Target, the small subunit of an assimilatory nitrite reductase [NAD(P)H] from Planctomycetota (possibly one domain of it): MSEFETVGKVSDFEENVGQAHPVNGRMVAVFMRNGEFSAIDDLCPHMGASLAEGHVEEDTVTCPWHAWRFCIKDGTWEDNPRVKVDSFEVRVVGEDVQVRVND

Starting design, an 82-residue minibinder: SLSREEAERIARRVAARARELARELGLPEPVTVRYDPRMELFFVIDARSGRVTMIVDGDEVDVYVEEGGRTVLLKRARLEPQ

Structure prediction before any mutation:
Amino acid sequence: MSEFETVGKVSDFEENVGQAHPVNGRMVAVFMRNGEFSAIDDLCPHMGASLAEGHVEEDTVTCPWHAWRFCIKDGTWEDNPRVKVDSFEVRVVGEDVQVRVND
Amino acid sequence: SLSREEAERIARRVAARARELARELGLPEPVTVRYDPRMELFFVIDARSGRVTMIVDGDEVDVYVEEGGRTVLLKRARLEPQ
Repeated sequence: MSEFETVGKVSDFEENVGQAHPVNGRMVAVFMRNGEFSAIDDLCPHMGASLAEGHVEEDTVTCPWHAWRFCIKDGTWEDNPRVKVDSFEVRVVGEDVQVRVND
Repeated sequence: SLSREEAERIARRVAARARELARELGLPEPVTVRYDPRMELFFVIDARSGRVTMIVDGDEVDVYVEEGGRTVLLKRARLEPQ
């Protein structure tokens, strides 16, 4: 089981603005909404666009290249939940936002 | 998930079927097909635009179009028609 890695401070994140961070060999999109953090694979399965750069509305991020919409909490595609990106554990310890990506 | 050889074989069937459906529905025929072993799905991609136009899950083919900036399911078809 891999370790949690710090990706930033709570104060580095803005409501509905994603950030991409490398964690354990994967690029991870980290989102904050209503004080809650979520983490999913940053690589859109369509053409590999960065989901962290997408528009967030409610709990959905829209991929910037072809407008696919994914749930930021579980990574599922809005139109067919069989299509999903991995989601990852995220926690806050003190001021640190931490993500764990298991091998 | 499928072995590389099995995925390649099925991808060729998917490509052939996707072109049939594209002709029937008036969609672009040149496609590439990608298998994702984690999702166990095949993605059919319009070679010209790079957009996914169909997703194949087993024998189920979901055909999508873009409408008003959203992806919309146009049709469900079979990979292996009767």

The site consists mostly of target loops, presenting Pro45, His46, Met47, His66, Trp77, Arg82 and Val83, with Trp68 on a strand. The binder meets it with several strands and their connecting loops. All structures and outcomes here are computed predictions about that interface, not measurements. Each mutant is built on, and compared with, the best design so far: the incumbent.

## Mutant 1

The swaps are Arg51→Asp + Ile55→Val + Glu66→Phe. In the binder, loop residue Arg51 rests on the target's His66, strand residue Ile55 lies against its Trp77, and Glu66 has no lasting partner.

Together they have a roughly neutral influence on predicted binding. The mutant cannot be placed reliably, so contacts offer no explanation. The starting design stays.

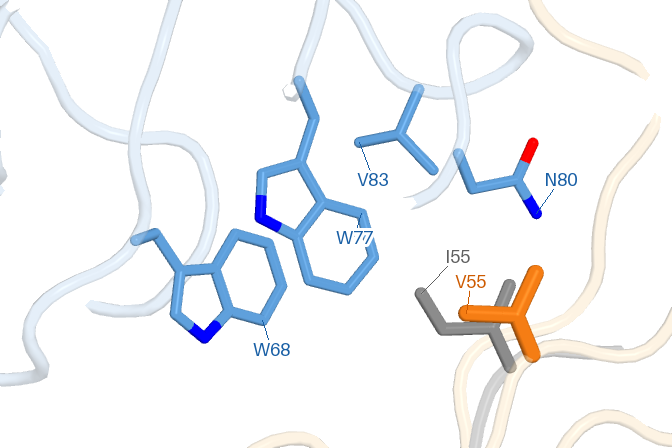
Ile55→Val near the target's Trp68, Trp77, Asn80 and Val83, with the old side chain gray, the new one orange and target residues blue. In every panel, a dashed line is a polar contact in that particular model; the text counts only contacts that most of the models share.

## Mutant 2

Arg34→Phe + Arg51→Asp + Glu66→Phe repeats two swaps and alters the binder's first strand, where Arg34 hydrogen-bonds to the backbone of the target's Pro45 and His46.

The predicted effect is a reduction in binding. No trustworthy pose emerges, though phenylalanine's side chain cannot donate arginine's hydrogen bonds, which may matter.

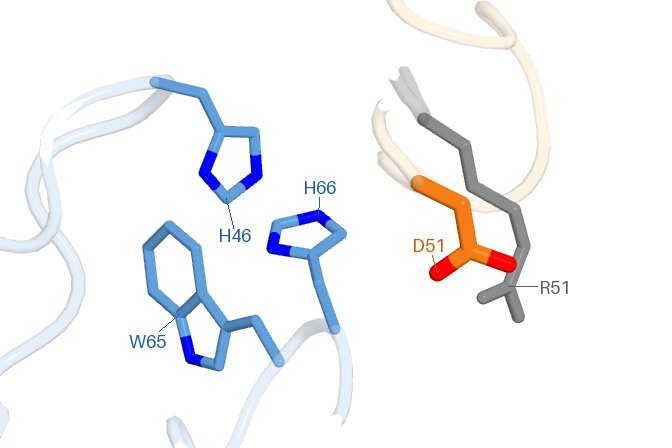
Arg51→Asp beside the target's His46, Trp65 and His66.

## Mutant 3

In Arg38→Tyr + Tyr64→Ile + Glu66→His, the outgoing loop arginine forms salt bridges with the target's Asp41 and Asp86, while close to its like-charged Arg26. The binder's Tyr64 leans on the target's Trp77; Glu66 is unengaged.

It would seem that modelled affinity ends up lower. The pose is uncertain, leaving the lost charge and lost Tyr64 ring as suspects only.

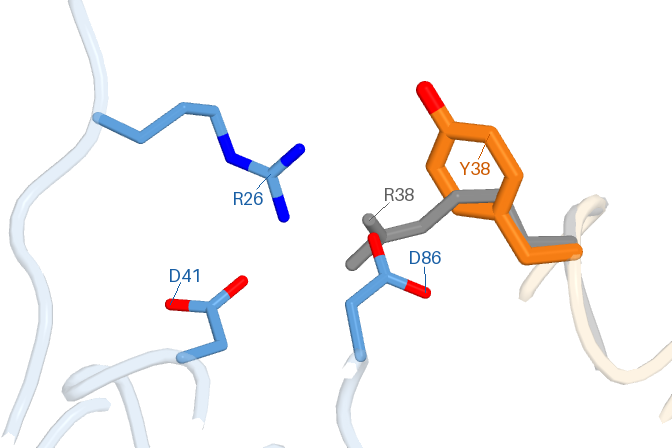
Arg38→Tyr, laid onto the earlier design's pose, with the target's Arg26, Asp41 and Asp86.

## Mutant 4

Gly50→His + Val52→Ser changes a binder loop and the strand after it. Gly50 hydrogen-bonds through its backbone to the target's His46. Val52 does likewise, and also presses against that histidine and the target's Trp68.

The pair strongly favors predicted binding and becomes the incumbent. His50 keeps the backbone bond and reaches the target's Met47 and His66. Ser52 makes no lasting contact, and Arg51 disengages. Meanwhile the binder's Thr53 bonds to the target's His46, Ile45 meets its Met47, and Phe43 its Pro45. The gain may come from this resettling of neighbors, though neither swap is tested alone.

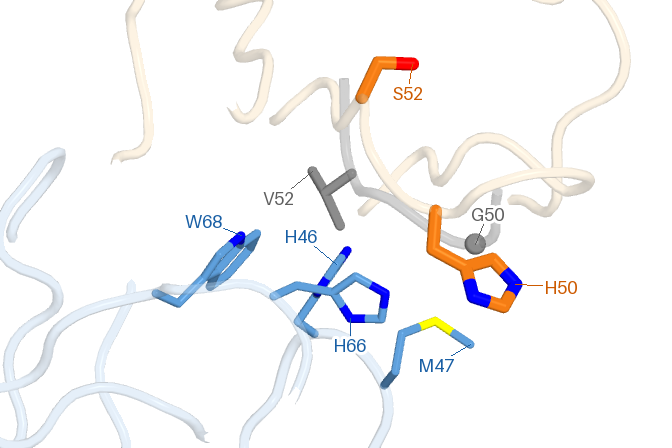
Gly50→His + Val52→Ser with the target's His46, Met47, His66 and Trp68.

## Mutant 5

Next is Ile45→Asp + His50→Asn + Thr53→Ile. On the binder's second strand, Ile45 covers the target's His46 and Met47. His50 holds its new contacts, and Thr53 bonds to the target's His46 while touching its Trp68.

Against the incumbent, the computed effect is a large reduction. Asp45 hydrogen-bonds to the target's His46 but gives up the packing, Asn50 only grazes its His66, and Ile53 packs without bonding. Exchanging polar and nonpolar roles around this histidine probably suits it poorly.

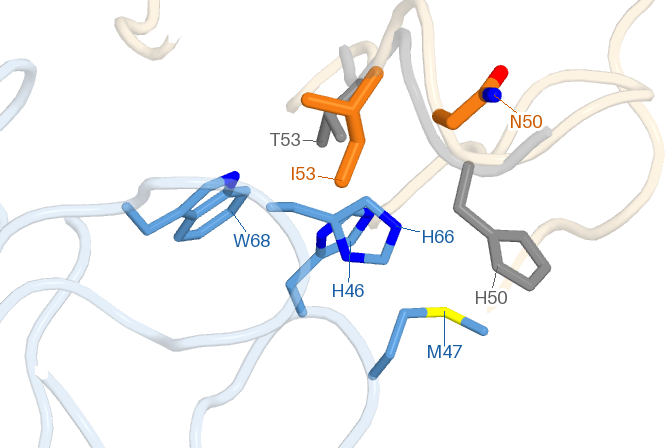
His50→Asn + Thr53→Ile with the target's His46, Met47, His66 and Trp68.

## Mutant 6

Arg51→Asp + Ile55→Val replaces an arginine that is now idle and an isoleucine spanning the target's Trp77 and Val83.

Predicted affinity comes out lower. Asp51 finds no partner, Val55 retains only the target's Val83, and the binder's His50 loses its backbone bond. Valine, one carbon shorter, may lack the reach needed here.

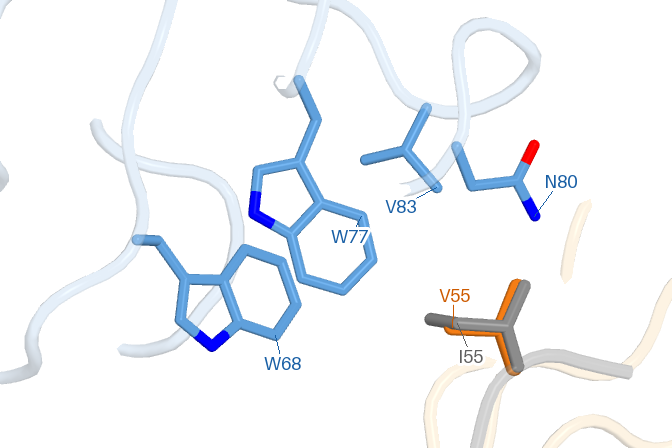
Ile55→Val among the target's Trp68, Trp77, Asn80 and Val83.

## Mutant 7

With Met39→Ile + Thr53→Leu, the binder exchanges a loop methionine lying on the target's Val83 and Lys84, and the threonine bonded to its His46.

These swaps strongly disfavor modelled binding. Ile39 keeps the target's Val83 and adds a backbone bond to its Arg82; Leu53 lies on its Trp68 and Trp77. However, the binder's positions 34, 50 and 53 all stop bonding to the target's His46. Extra nonpolar contact seems a poor substitute for that network.

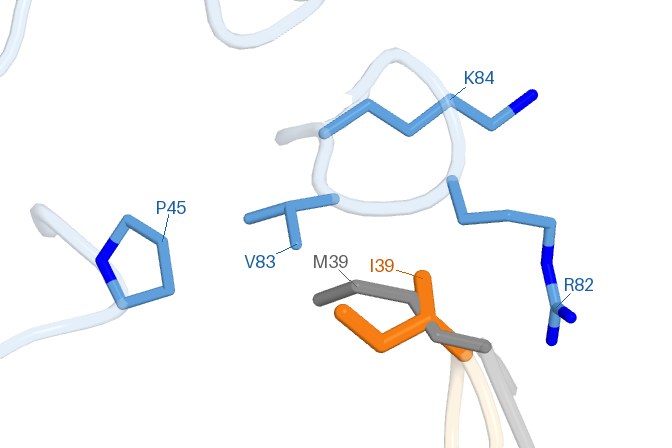
Met39→Ile near the target's Pro45, Arg82, Val83 and Lys84.

## Mutant 8

His50→Gly + Arg51→Asp + Glu66→Phe removes the ring touching the target's Met47 and His66, the idle arginine, and a fourth-strand glutamate that now rests on the same histidine.

The predicted effect is an improvement, and this mutant becomes the incumbent. Gly50 preserves the backbone bond to the target's His46. Around the target's His66, Phe66 packs, Asp51 hydrogen-bonds, and the binder's Ser49 and Thr71 add bonds involving backbone atoms. This enclosure plausibly outweighs the binder's lost Ile55 packing and Arg70 salt bridge. Context seems important, since Asp51 and Phe66 brought no gain in mutants 1 and 2, which retained Val52 and carried other swaps.

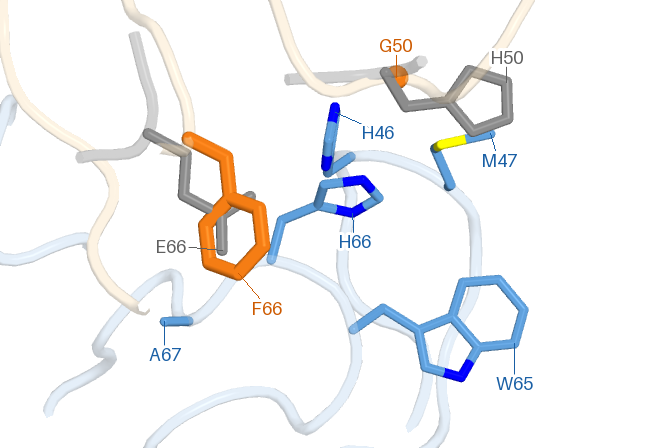
His50→Gly + Glu66→Phe with the target's His46, Met47, Trp65, His66 and Ala67.

## Mutant 9

Val14→Ile + Arg34→Phe + Met39→Leu alters a helix residue with no target contact, the arginine gripping the target's Pro45–His46 backbone, and the methionine, which now touches its Val83 and bonds through backbone to its Arg82.

The trio appears to leave predicted affinity lower. Neither Ile14 nor Phe34 engages the target, and Leu39 shifts to its Lys84. The missing hydrogen bonds are a likely cost, consistent with mutant 2.

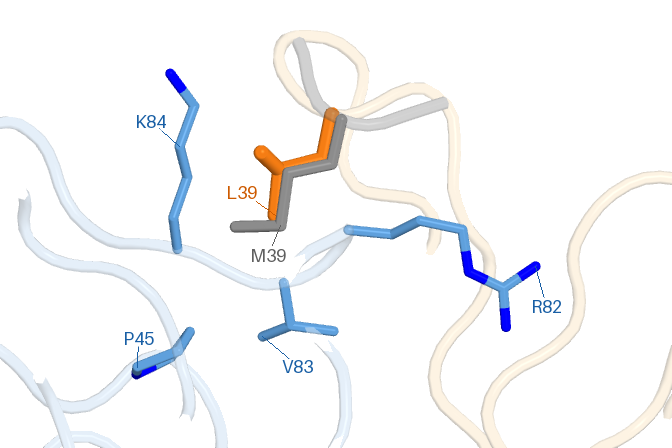
Met39→Leu near the target's Pro45, Arg82, Val83 and Lys84.

## Mutant 10

Tyr64→Leu + Phe66→Met replaces two rings on the binder's fourth strand. Tyr64 lies against the target's Trp77 and Asp79, and Phe66 against its His66.

This strongly disfavors computed binding. Leu64 keeps only the tryptophan, Met66 still meets the histidine, and the binder's Phe43 leaves the target's Val83. Broad aromatic faces may fit these target rings better than aliphatic chains do.

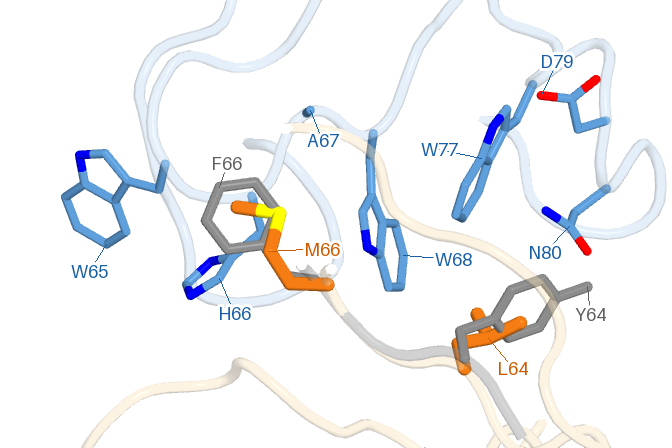
Tyr64→Leu + Phe66→Met with the target's His66, Trp68, Trp77 and Asp79.

## Mutant 11

Ile45→Ser + Gly50→Glu + Tyr64→Lys changes the binder's cover for the target's His46 and Met47, the backbone-bonded glycine, and the tyrosine on the target's Trp77.

The predicted effect is a steep reduction. No dependable pose is found, so one can only suspect that polar or charged groups serve these packing sites badly.

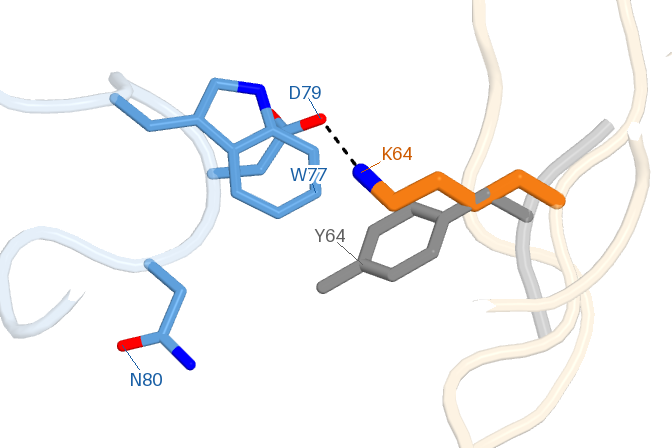
Tyr64→Lys beside the target's Trp77, Asp79 and Asn80.

## Mutant 12

Ile55→Ala + Asp57→Gln sits on the binder's third strand. Ile55 now only brushes the target's Trp68, Trp77, Asn80 and Val83, while Asp57 forms a salt bridge with its Arg82.

Modelled affinity would seem to be much lower, and the placement is unreliable. Glutamine has no charge for the salt bridge, and alanine may leave a gap.

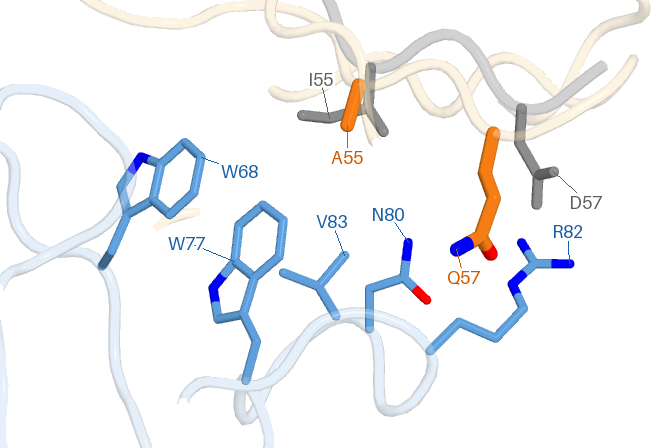
Ile55→Ala + Asp57→Gln with the target's Trp68, Trp77, Asn80, Arg82 and Val83.

## Mutant 13

Ile45→Lys + Gly50→Asn revisits the isoleucine on the target's His46 and Met47, and the glycine bonded to that histidine.

The pair heavily disfavors predicted binding. Lys45 touches only the target's Met47, and Asn50 meets its His66 but forfeits the backbone bond. The binder's Ser49 and Asp51 also release the target's His66, and Arg34 releases its His46, suggesting a disturbed fit around both histidines.

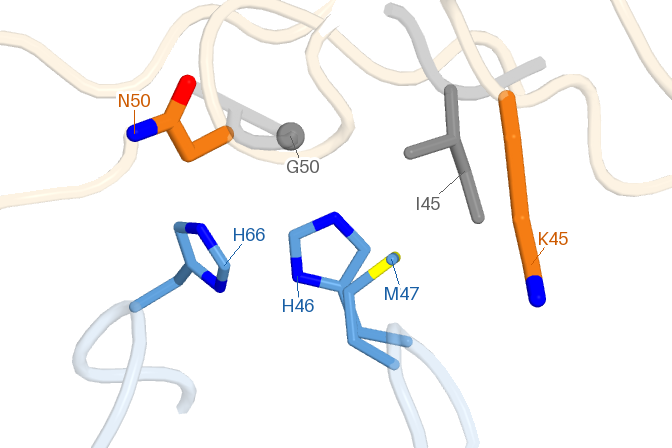
Ile45→Lys + Gly50→Asn with the target's His46, Met47 and His66.

## Mutant 14

Arg34→Lys + Gly50→Arg + Tyr64→His replaces two binder residues that bond to the target's His46, along with the tyrosine on its Trp77 and Asp79.

The computed effect is a large reduction. Lys34 bonds only to the target's Pro45, Arg50 trades the backbone bond for packing on its Met47 and His66, and His64 touches its Trp77 and bonds to its Asn80. The binder's Ser49 and Asp51 again let go. Bulk at position 50 was tolerated as histidine, so the lost bonds seem a likelier cause than size alone.

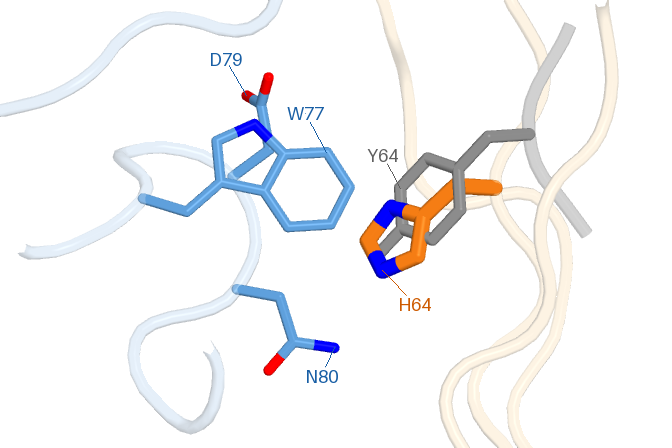
Tyr64→His beside the target's Trp77, Asp79 and Asn80.

## Mutant 15

In Met39→Lys + Glu40→Arg + Leu41→Tyr, the outgoing Met39 and Leu41 both engage the target's Arg82 and Val83, while Glu40 skims that arginine.

Predicted affinity is left far lower. Lys39 hardly reaches the target's Lys84, Arg40 has no steady partner, and Tyr41 keeps only the target's Val83. The binder's Glu60 gains a salt bridge to the target's Arg82, but reduced packing and added positive charge beside a basic loop probably cost more.

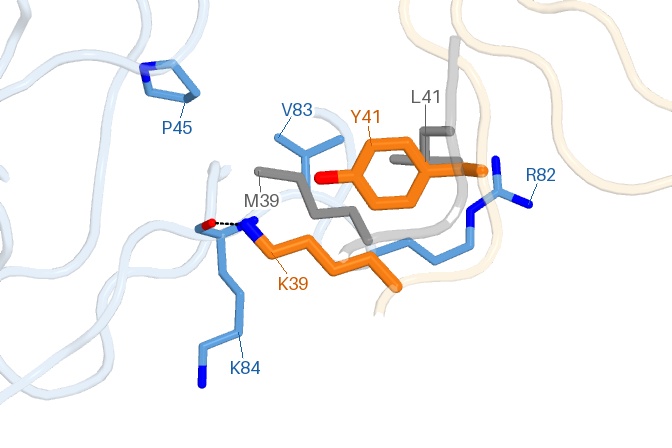
Met39→Lys + Leu41→Tyr with the target's Pro45, Arg82, Val83 and Lys84.

## Mutant 16

Ile55→Gln + Asp57→Glu changes the lightly touching isoleucine and the aspartate paired with the target's Arg82.

These swaps strongly disfavor modelled binding, and no convincing pose results. Keeping the negative charge is not enough here; the longer acid, the polar group at 55, or both could be responsible.

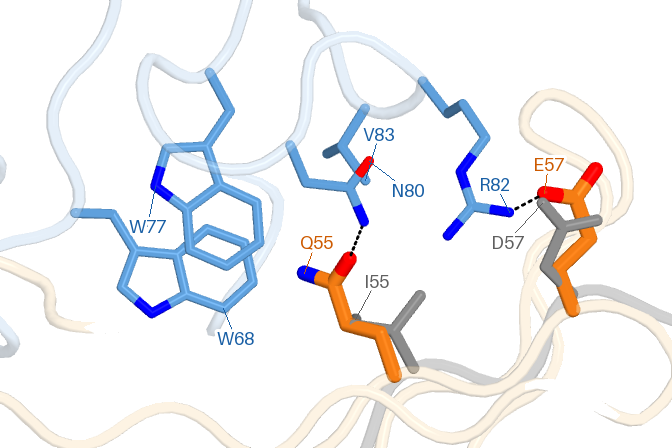
Ile55→Gln + Asp57→Glu with the target's Trp68, Trp77, Asn80, Arg82 and Val83.

## Mutant 17

Asp51→Gln + Ile55→Tyr replaces the aspartate bonded to the target's His66 and the isoleucine near its tryptophans.

The predicted effect is a sharp reduction. With the pose in doubt, contacts cannot explain it, although tyrosine might crowd the space that isoleucine occupies.

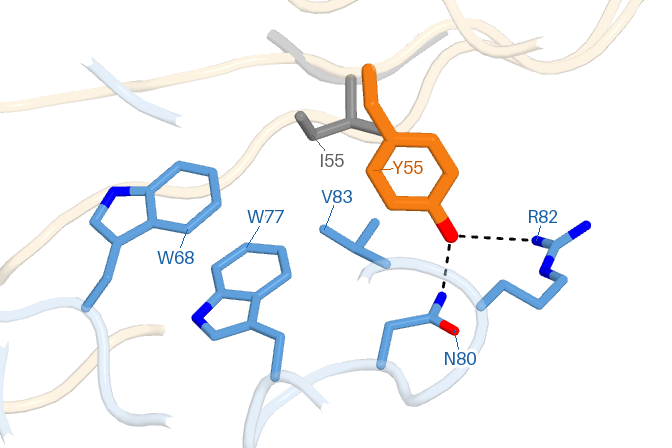
Ile55→Tyr among the target's Trp68, Trp77, Asn80, Arg82 and Val83.

## What this target wants

The best design is mutant 8, which carries Arg51→Asp + Val52→Ser + Glu66→Phe relative to the start: SLSREEAERIARRVAARARELARELGLPEPVTVRYDPRMELFFVIDARSGDSTMIVDGDEVDVYVFEGGRTVLLKRARLEPQ

It has a confidently modelled interface and is predicted to bind far better than the starting design.

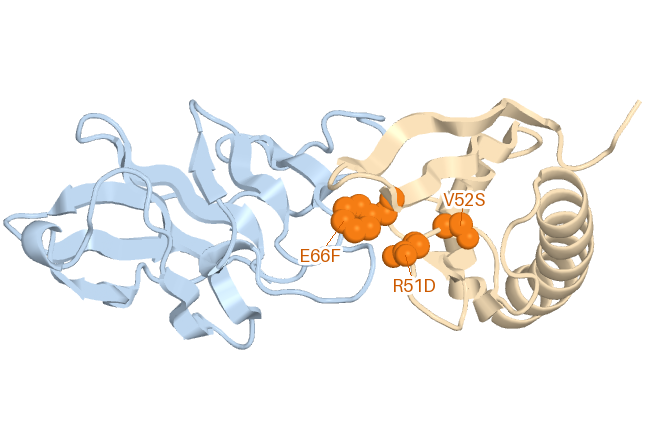
The final complex, with the target pale blue, the binder pale orange and side chains that differ from the start as orange spheres.

The predictions favor a binder that surrounds both target histidines. At the target's His46, that means arginine at binder position 34, a backbone bond from 50 (glycine or histidine), threonine at 53 and nonpolar isoleucine at 45. At the target's His66, they favor Asp51 and aromatic Phe66, supported by Ser49 and Thr71, with serine at 52.

Elsewhere they favor the binder's nonpolar Met39, Leu41 and Phe43 over the target's Val83, Tyr64 against its Trp77, and Ile55 nearby. Binder Asp57 complements the target's Arg82, and binder Arg38 its Asp86.

The predictions argue against polar groups at binder position 45, nonpolar replacements for Arg34 or Thr53, positive charge at 39 and 40, and replacing Tyr64 or Ile55. Because swaps always came in groups, each of these preferences is an inference.